Biochemist: The target is large ribosomal subunit protein bL21 from Acidobacteriota: MTDYAIVQHGGKQYRVSPGDELNVERTERDLKAGDPLTFDHVMLISQGDDLRVGMPVVEGALVKTQVVNAHRGEKIIVFKKKRRKGYKRTQGHRQDYYRVRVESIEA

The starting binder is a nanobody: EVQLVESGGGLVQPGGSLTLSCAASGFSVSNAVMAWYRQAPGKKRELVAGIHPSGRTKYADSVKGRFTISRDNAKNSVYLQMNSLRAEDTAVYYCAAFDLSGSPSLISLYWGQGTLVTVSS

Predicted starting complex, target first:
């Protein structure tokens, strides 16, 4: 059974496990590859047989990550079909993010 | 559209029992961490009980041995059995869901509107 946490970062909630890589919204500035990024708003932890659910946070819990890169994000594809001329068009929407690797869930 | 609808609240004497229900629509409770929270006047919202898709449960220390959370996947509902009620249990009780069925890394959190439990002589 894989340990995981649910964290709130920016306006979103993420499910994270040690070893995961994921894109998170930039709420910090000037981070670069190798820099630490810590999630300190941990809403839920599932570890082994232990389940901890916060209100809204699990007190004393942290999720430590390391920034992998700080690129302008992949396009978030917003589907839009323009029917008047019989063609289909996909609109791209870019978000700034950090790509992070999850190192540990510390409670 | 996601909805969580709580029911079963009411007035009860100390030592009495109530069962709260939370009917979910728009997602499956079998794929969510379901939880009950409560908020008394002038206090912060606090966890009462939670149940993981695996069946693992968590209770606040103040309710252990008196309250039981359960889930019925066929009815897409979650219940809170409250026994040996005390005046301190008076609060609005909220159902919440951490829906794990969406994106692998991005989850949704839903709240119900609450149901009032009053424990009074």
């Amino acid at each position: 059974m894989t340990d995981y946490a649910i964290v709130q970062h920016g306006g979103k909630q993420y499910r994270v496990s040690p070893g995961d890589e994921l894109n998170v919204e930039r709420t910090e500035r000037d981070l670069k590859a190798g820099d630490p990024l810590t999630f300190d708003h941990v809403m839920l932890i599932s570890q082994g047989d232990d389940l901890r659910v916060g209100m809204p946070v699990v007190e004393g819990a942290l999720v430590k990550t390391q920034v992998v890169n700080a690129h302008r994000g992949e396009k978030i594809i917003v589907f839009k079909k323009k029917r008047r001329k019989g063609y289909k068009r996909t609109q791209g929407h870019r978000q700034d993010y950090y790509r992070v690797r999850v190192e540990s869930i510390e409670a | 559209e996601v909805q969580l609808v709580e029911s079963g609240g009411g007035l009860v004497q100390p030592g009495g029992s109530l069962t709260l229900s939370c009917a979910a629509s728009g997602f499956s409770v079998s794929n969510a961490v379901m939880a009950w929270y409560r908020q008394a006047p002038g206090k912060k919202r606090e966890l009462v009980a939670g149940i993981h898709p695996s069946g693992r449960t968590k209770y606040a220390d103040s309710v252990k041995g008196r309250f039981t959370i359960s889930r019925d996947n066929a009815k897409n509902s979650v219940y809170l059995q409250m026994n040996s009620l005390r005046a301190e249990d008076t609060a609005v009780y909220y159902c919440a869901a951490f829906d794990l069925s969406g994106s692998p890394s991005l989850i949704s959190l839903y709240w119900g509107q609450g149901t009032l439990v009053t424990v009074s002589s």

Where do they meet?

Structural biologist: Mostly along target strands. The binder's CDR3 pairs its backbone with target Gln13 and Arg15, while CDR2 and the framework cover target Ser46 through Met55. Numbering is sequential along each chain, with no antibody scheme. Every structure and outcome here is computed, and none is measured.

Biochemist: Binder Arg56, in CDR2, hydrogen-bonds to target Ser46 and the Gly48 backbone, and touches Asp49. Does arginine 56 to lysine give better predicted affinity than the start?

Structural biologist: No, about equal, so the start remains the running best. Lysine keeps those interactions, bonds to the target's Asp50 backbone and contacts Asp50 and Leu51. Either long, positive side chain seems to suit this acidic turn.

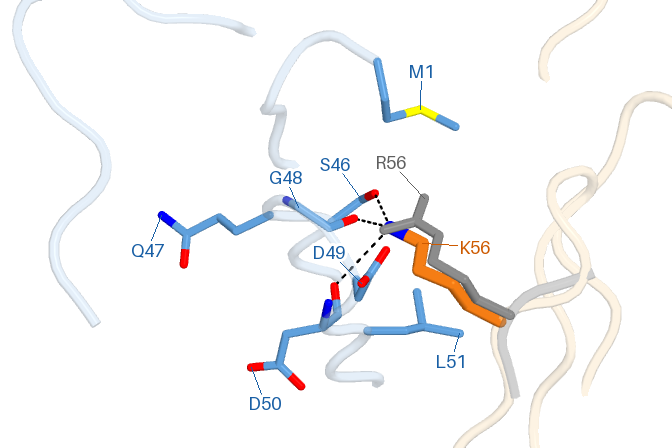
Arginine 56 to lysine, with the old side chain gray, the new one orange, and target residues including Ser46 and Asp49 blue. Each close-up shows one of several predicted models, with close polar atoms joined by dashes; the text counts only contacts that most of the models share.

Biochemist: Binder His52, also in CDR2, hydrogen-bonds to target Tyr4 and rests against Leu51. Is histidine 52 to phenylalanine expected to keep, gain or lose binding?

Structural biologist: Likely to lose a great deal. No reliable pose emerges, but phenylalanine lacks ring nitrogens, so losing the Tyr4 bond is a plausible cause.

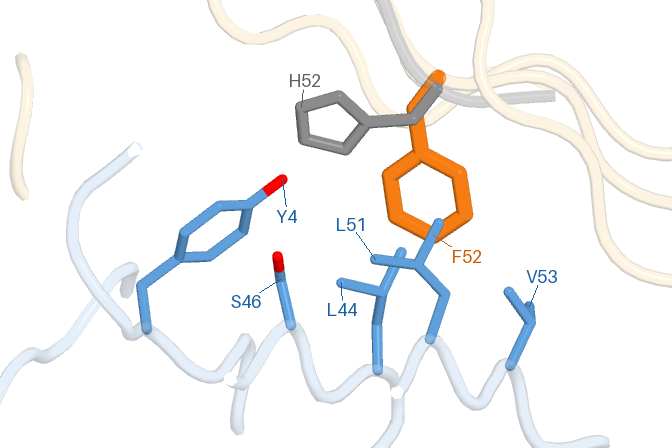
Histidine 52 to phenylalanine, near target Tyr4, Leu44 and Leu51.

Biochemist: Is histidine 52 to isoleucine, facing the same partners, predicted to bind less well than the running best?

Structural biologist: Yes, less well. Its placement is uncertain, but hydrophobicity apparently cannot replace histidine's polar ring.

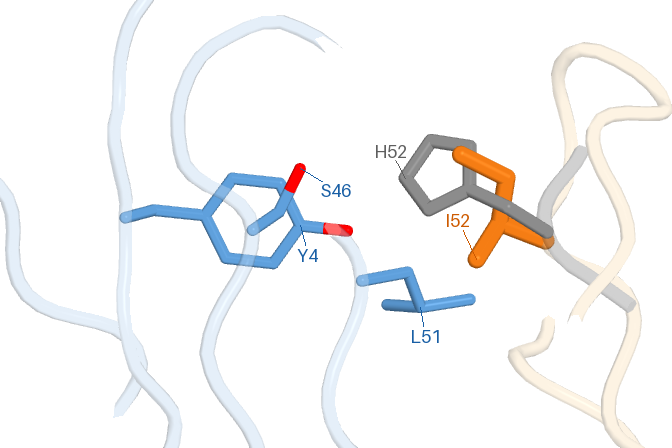
Histidine 52 to isoleucine, near target Tyr4, Ser46 and Leu51.

Biochemist: Back at the binder residue bonded to target Ser46 and Gly48, is arginine 56 to tyrosine a predicted improvement?

Structural biologist: No, a step backward. Tyrosine lies against target Asp49, Asp50 and Leu51 and bonds to the Asp49 backbone, which probably fails to repay the lost charge and original bonds.

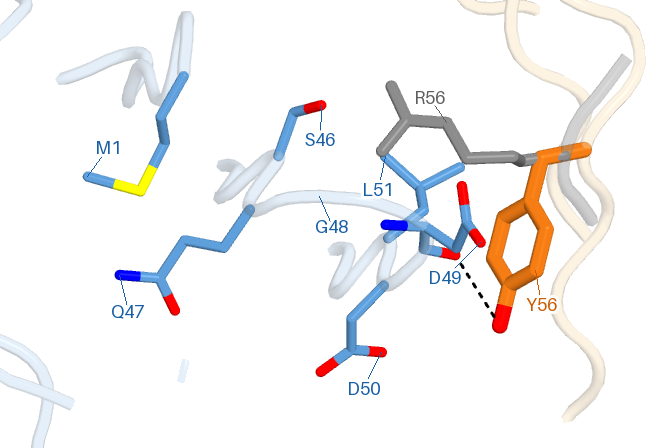
Arginine 56 to tyrosine, beside target Ser46 through Leu51.

Biochemist: Binder Ile107, in CDR3, sits against target Ile6, Gln13 and Arg15, pairing backbones with Gln13. Does isoleucine 107 to tyrosine give better modelled affinity?

Structural biologist: No, poorer. The complex is too uncertain to read contacts from, though a bulky ring might disrupt that pairing.

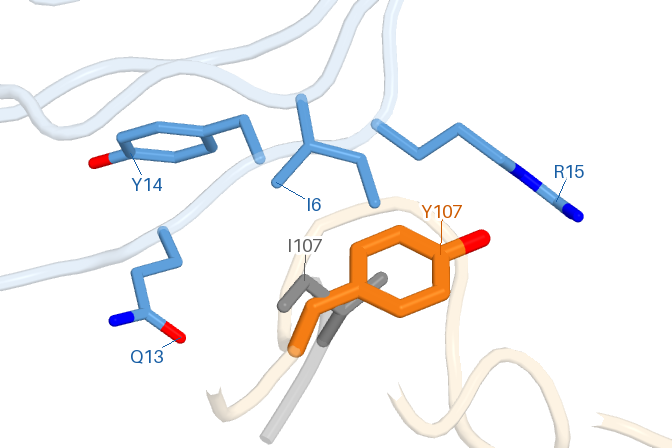
Isoleucine 107 to tyrosine, with target Ile6, Gln13 and Arg15.

Biochemist: Should we expect arginine 56 to histidine to keep, gain or lose binding, given arginine's bonds to target Ser46 and Gly48?

Structural biologist: Likely to lose it. Histidine touches target Met1 and Asp49 without hydrogen bonding. It is mostly neutral and perhaps too short to reach the old partners.

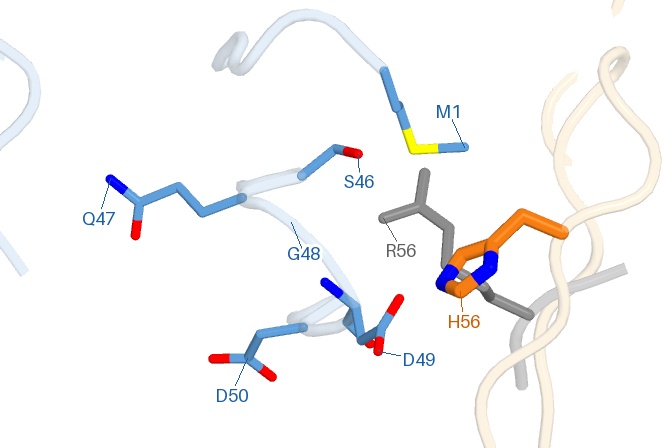
Arginine 56 to histidine, with target Met1, Ser46 and Asp49.

Biochemist: Binder Pro104, in CDR3, bonds through its backbone to target Arg15. Is proline 104 to aspartate computed to bind less well?

Structural biologist: No, about as well, and proline stays. The bond persists, and the backbones of binder Leu100 and Gly102 now also bond to Arg15. The contacts don't explain why that brings no gain.

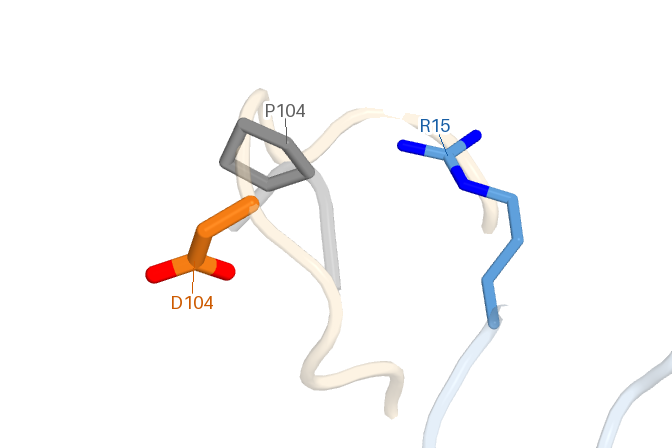
Proline 104 to aspartate, beside target Arg15.

Biochemist: Binder Leu109, in CDR3, leans on target Met43. Is leucine 109 to asparagine predicted to improve on the running best?

Structural biologist: No, it is a setback, with no dependable pose. A polar amide is presumably a poor neighbour for methionine.

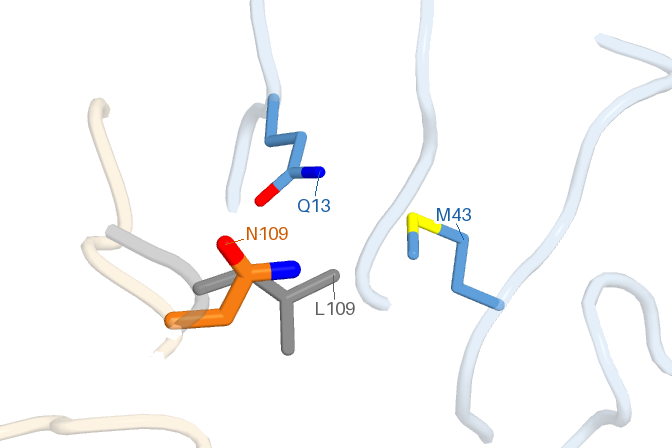
Leucine 109 to asparagine, near target Gln13 and Met43.

Biochemist: Binder Leu100, in CDR3, only grazes target Tyr4, Ile6 and Arg15. Does leucine 100 to tyrosine raise predicted affinity?

Structural biologist: No, it falls sharply, and the binder cannot be placed with confidence. Such light contacts don't explain that; the ring may crowd the interface or reshape the loop.

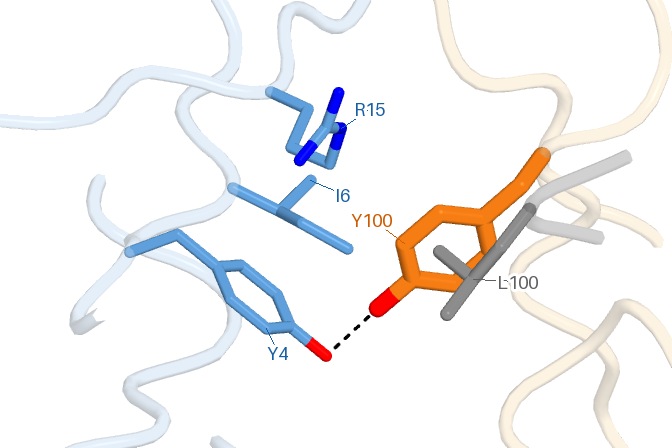
Leucine 100 to tyrosine, with target Tyr4, Ile6 and Arg15.

Biochemist: Binder Lys58, in CDR2, lies against target Leu51. Is lysine 58 to glycine expected to keep, gain or lose binding?

Structural biologist: Likely to lose binding. The geometry is unresolved, but glycine offers Leu51 no side chain and may loosen the backbone.

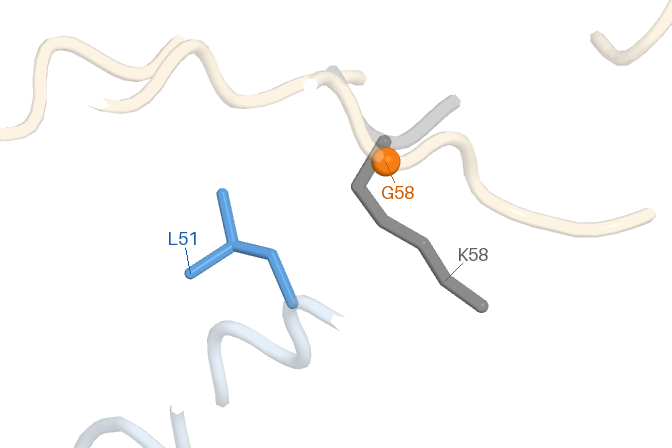
Lysine 58 to glycine, beside target Leu51.

Biochemist: At the contact with target Ile6, Gln13 and Arg15, is isoleucine 107 to histidine predicted to bind less well?

Structural biologist: Yes, less well, and its pose is doubtful. As with tyrosine, a ring seems ill suited to this space.

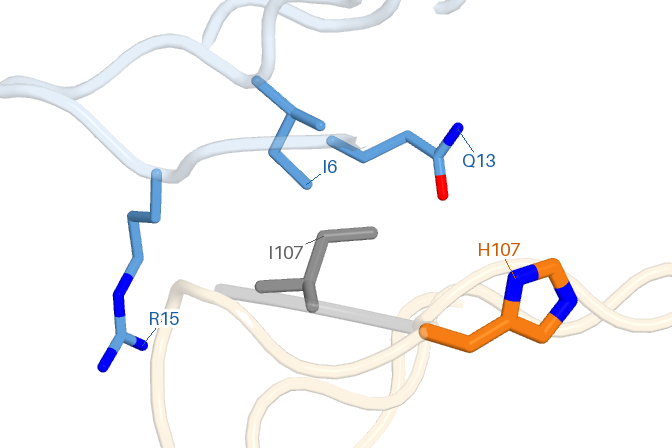
Isoleucine 107 to histidine, overlaid on the earlier design's pose, with target Ile6, Gln13 and Arg15.

Biochemist: Binder Gly50, in CDR2, just brushes target Leu51. Is glycine 50 to tyrosine a predicted improvement?

Structural biologist: No, a large step backward. This candidate has no trustworthy arrangement on the target, but I suspect there is no room for a ring.

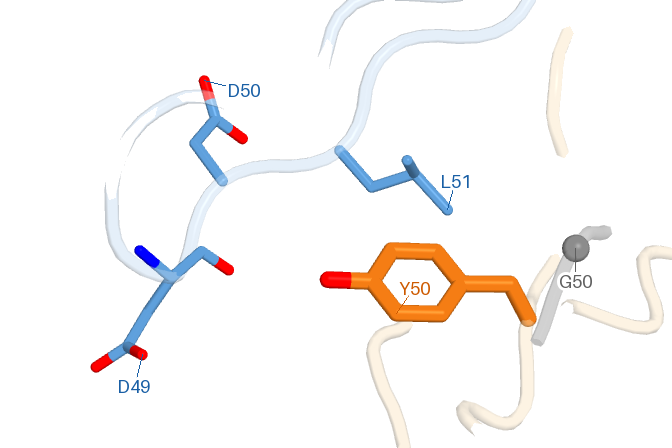
Glycine 50 to tyrosine, near target Asp49, Asp50 and Leu51.

Biochemist: Binder Ser105, in CDR3, pairs backbones with target Arg15 and touches Leu22. Does serine 105 to asparagine give better computed affinity?

Structural biologist: Yes, better, and this candidate becomes the running best. Asparagine keeps those contacts and adds hydrogen bonds to target Asp20 and the Arg15 backbone. Its amide probably reaches partners that serine's short hydroxyl cannot.

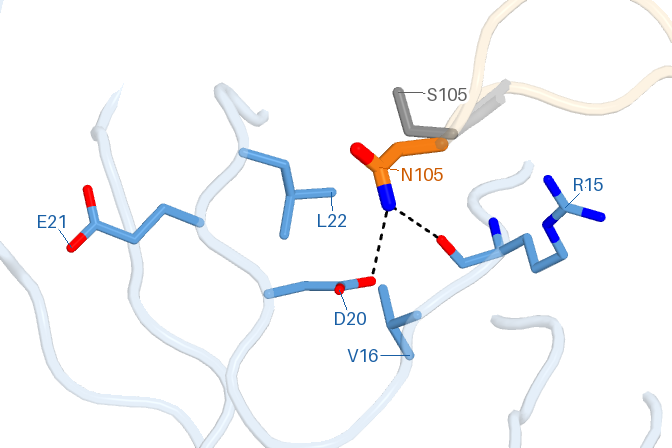
Serine 105 to asparagine, with target Arg15, Asp20 and Leu22.

Biochemist: In that design, binder Leu109 only skims target Gln13 and Met43. Is leucine 109 to valine expected to keep, gain or lose binding?

Structural biologist: Likely to keep it, so leucine stays. Valine sits more closely against both, but remaining hydrophobic may be all that matters here.

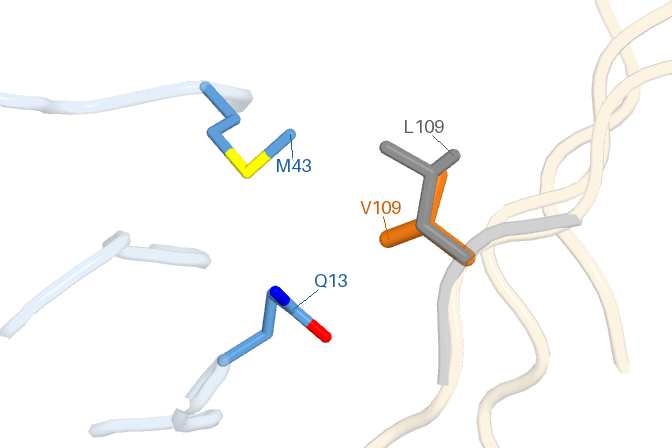
Leucine 109 to valine, near target Gln13 and Met43.

Biochemist: Binder Ile107 now contacts target Ile6 and Gln13, still pairing backbones with Gln13. Is isoleucine 107 to valine modelled to bind less well?

Structural biologist: No, better, and the edit joins Asn105 in the running best. Valine keeps those interactions and also touches target Arg15, although binder Leu106 loses contact with target Lys12. A smaller branched side chain may let the strands settle together.

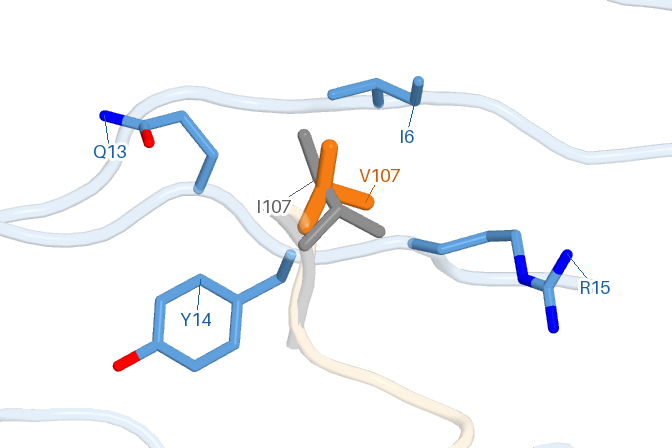
Isoleucine 107 to valine, with target Ile6, Gln13 and Arg15.

Biochemist: Binder Arg56 now bonds to target Ser46 and the Gly48 and Asp50 backbones, and touches Asp49. Is arginine 56 to lysine a predicted improvement in this setting?

Structural biologist: No, roughly equal, and arginine stays. Lysine preserves all that and adds packing against target Asp50 and Leu51. The two again look interchangeable.

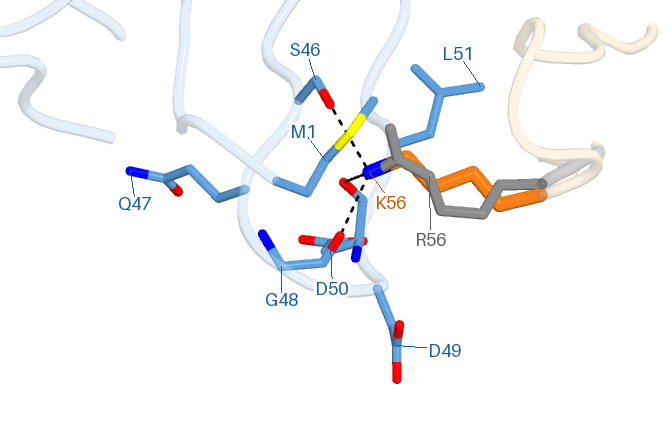
Arginine 56 to lysine, beside target Ser46 through Leu51.

Biochemist: Binder Lys58 still rests on target Leu51. Does lysine 58 to aspartate give better predicted affinity?

Structural biologist: Yes, better, so it enters the running best too. Aspartate retains the Leu51 contact and hydrogen-bonds to the target's Val53 backbone. That added bond probably helps, and glycine has no side chain for either job.

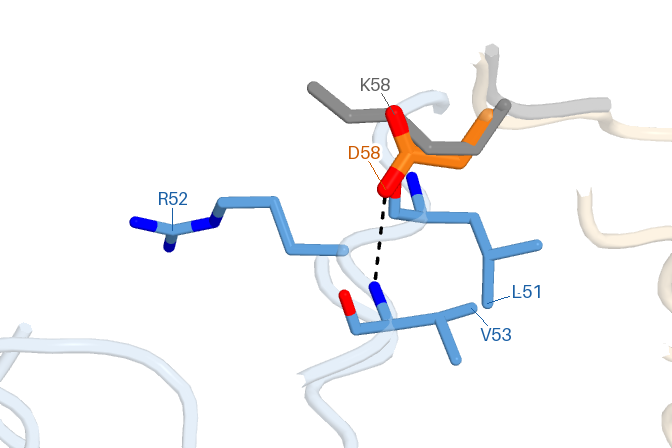
Lysine 58 to aspartate, with target Leu51, Arg52 and Val53.

Biochemist: Binder Leu109 remains in faint contact with target Gln13 and Met43. Is leucine 109 to isoleucine expected to keep, gain or lose binding?

Structural biologist: Likely to keep it, and the edit is not adopted. Isoleucine settles against both, and binder Phe98 gains contact with target Val53. Closer packing here again seems to add little.

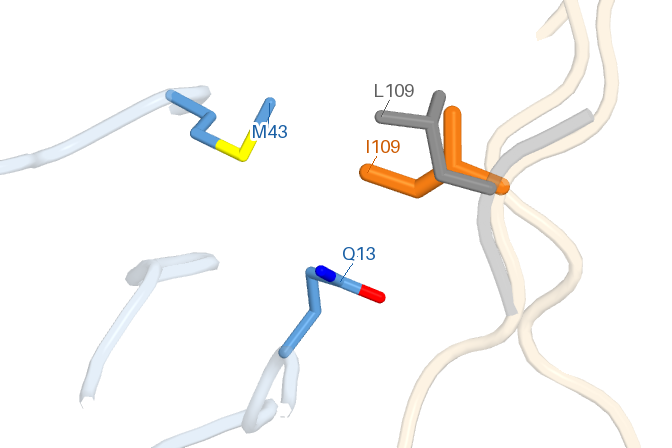
Leucine 109 to isoleucine, near target Gln13 and Met43.

Biochemist: Binder Pro104 still has its backbone bond to target Arg15. Is proline 104 to glutamine predicted to bind less well?

Structural biologist: No, about as well, so proline remains. Glutamine makes the same bond, suggesting this position works mainly through its backbone.

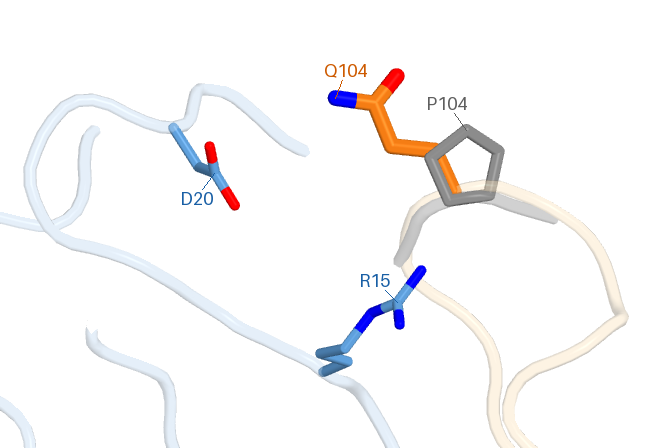
Proline 104 to glutamine, with target Arg15 and Asp20.

Biochemist: Which design is best overall?

Structural biologist: The one combining serine 105 to asparagine, isoleucine 107 to valine and lysine 58 to aspartate. It is predicted to bind far better than the start, with a confidently modelled interface. Its sequence is: EVQLVESGGGLVQPGGSLTLSCAASGFSVSNAVMAWYRQAPGKKRELVAGIHPSGRTDYADSVKGRFTISRDNAKNSVYLQMNSLRAEDTAVYYCAAFDLSGSPNLVSLYWGQGTLVTVSS

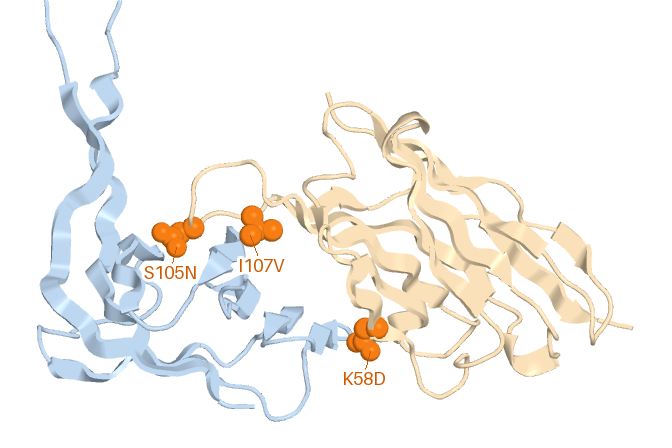
The whole final complex, with the target pale blue, the binder pale orange, and side chains that differ from the start as orange spheres.

Biochemist: What does this target want from a binder?

Structural biologist: The predictions favor a CDR3 that pairs backbones with target Gln13 and Arg15, with a compact valine at binder position 107 and an asparagine at 105 reaching target Asp20. Binder position 109 accepts leucine, valine or isoleucine, and 104 tolerates varied side chains.

In CDR2, they favor histidine at 52 for target Tyr4, a long, positive hydrogen-bond donor at 56 for the acidic turn, and aspartate at 58 for the target's Val53 backbone. Binder Val33, Leu47 and Phe98 cover hydrophobic target residues including Met43, Leu44 and Met55, though no edit tests them.

On the binder, the predictions argue against rings at 56 or 107, tyrosine at 50 or 100, nonpolar replacements at 52, glycine at 58 and asparagine at 109.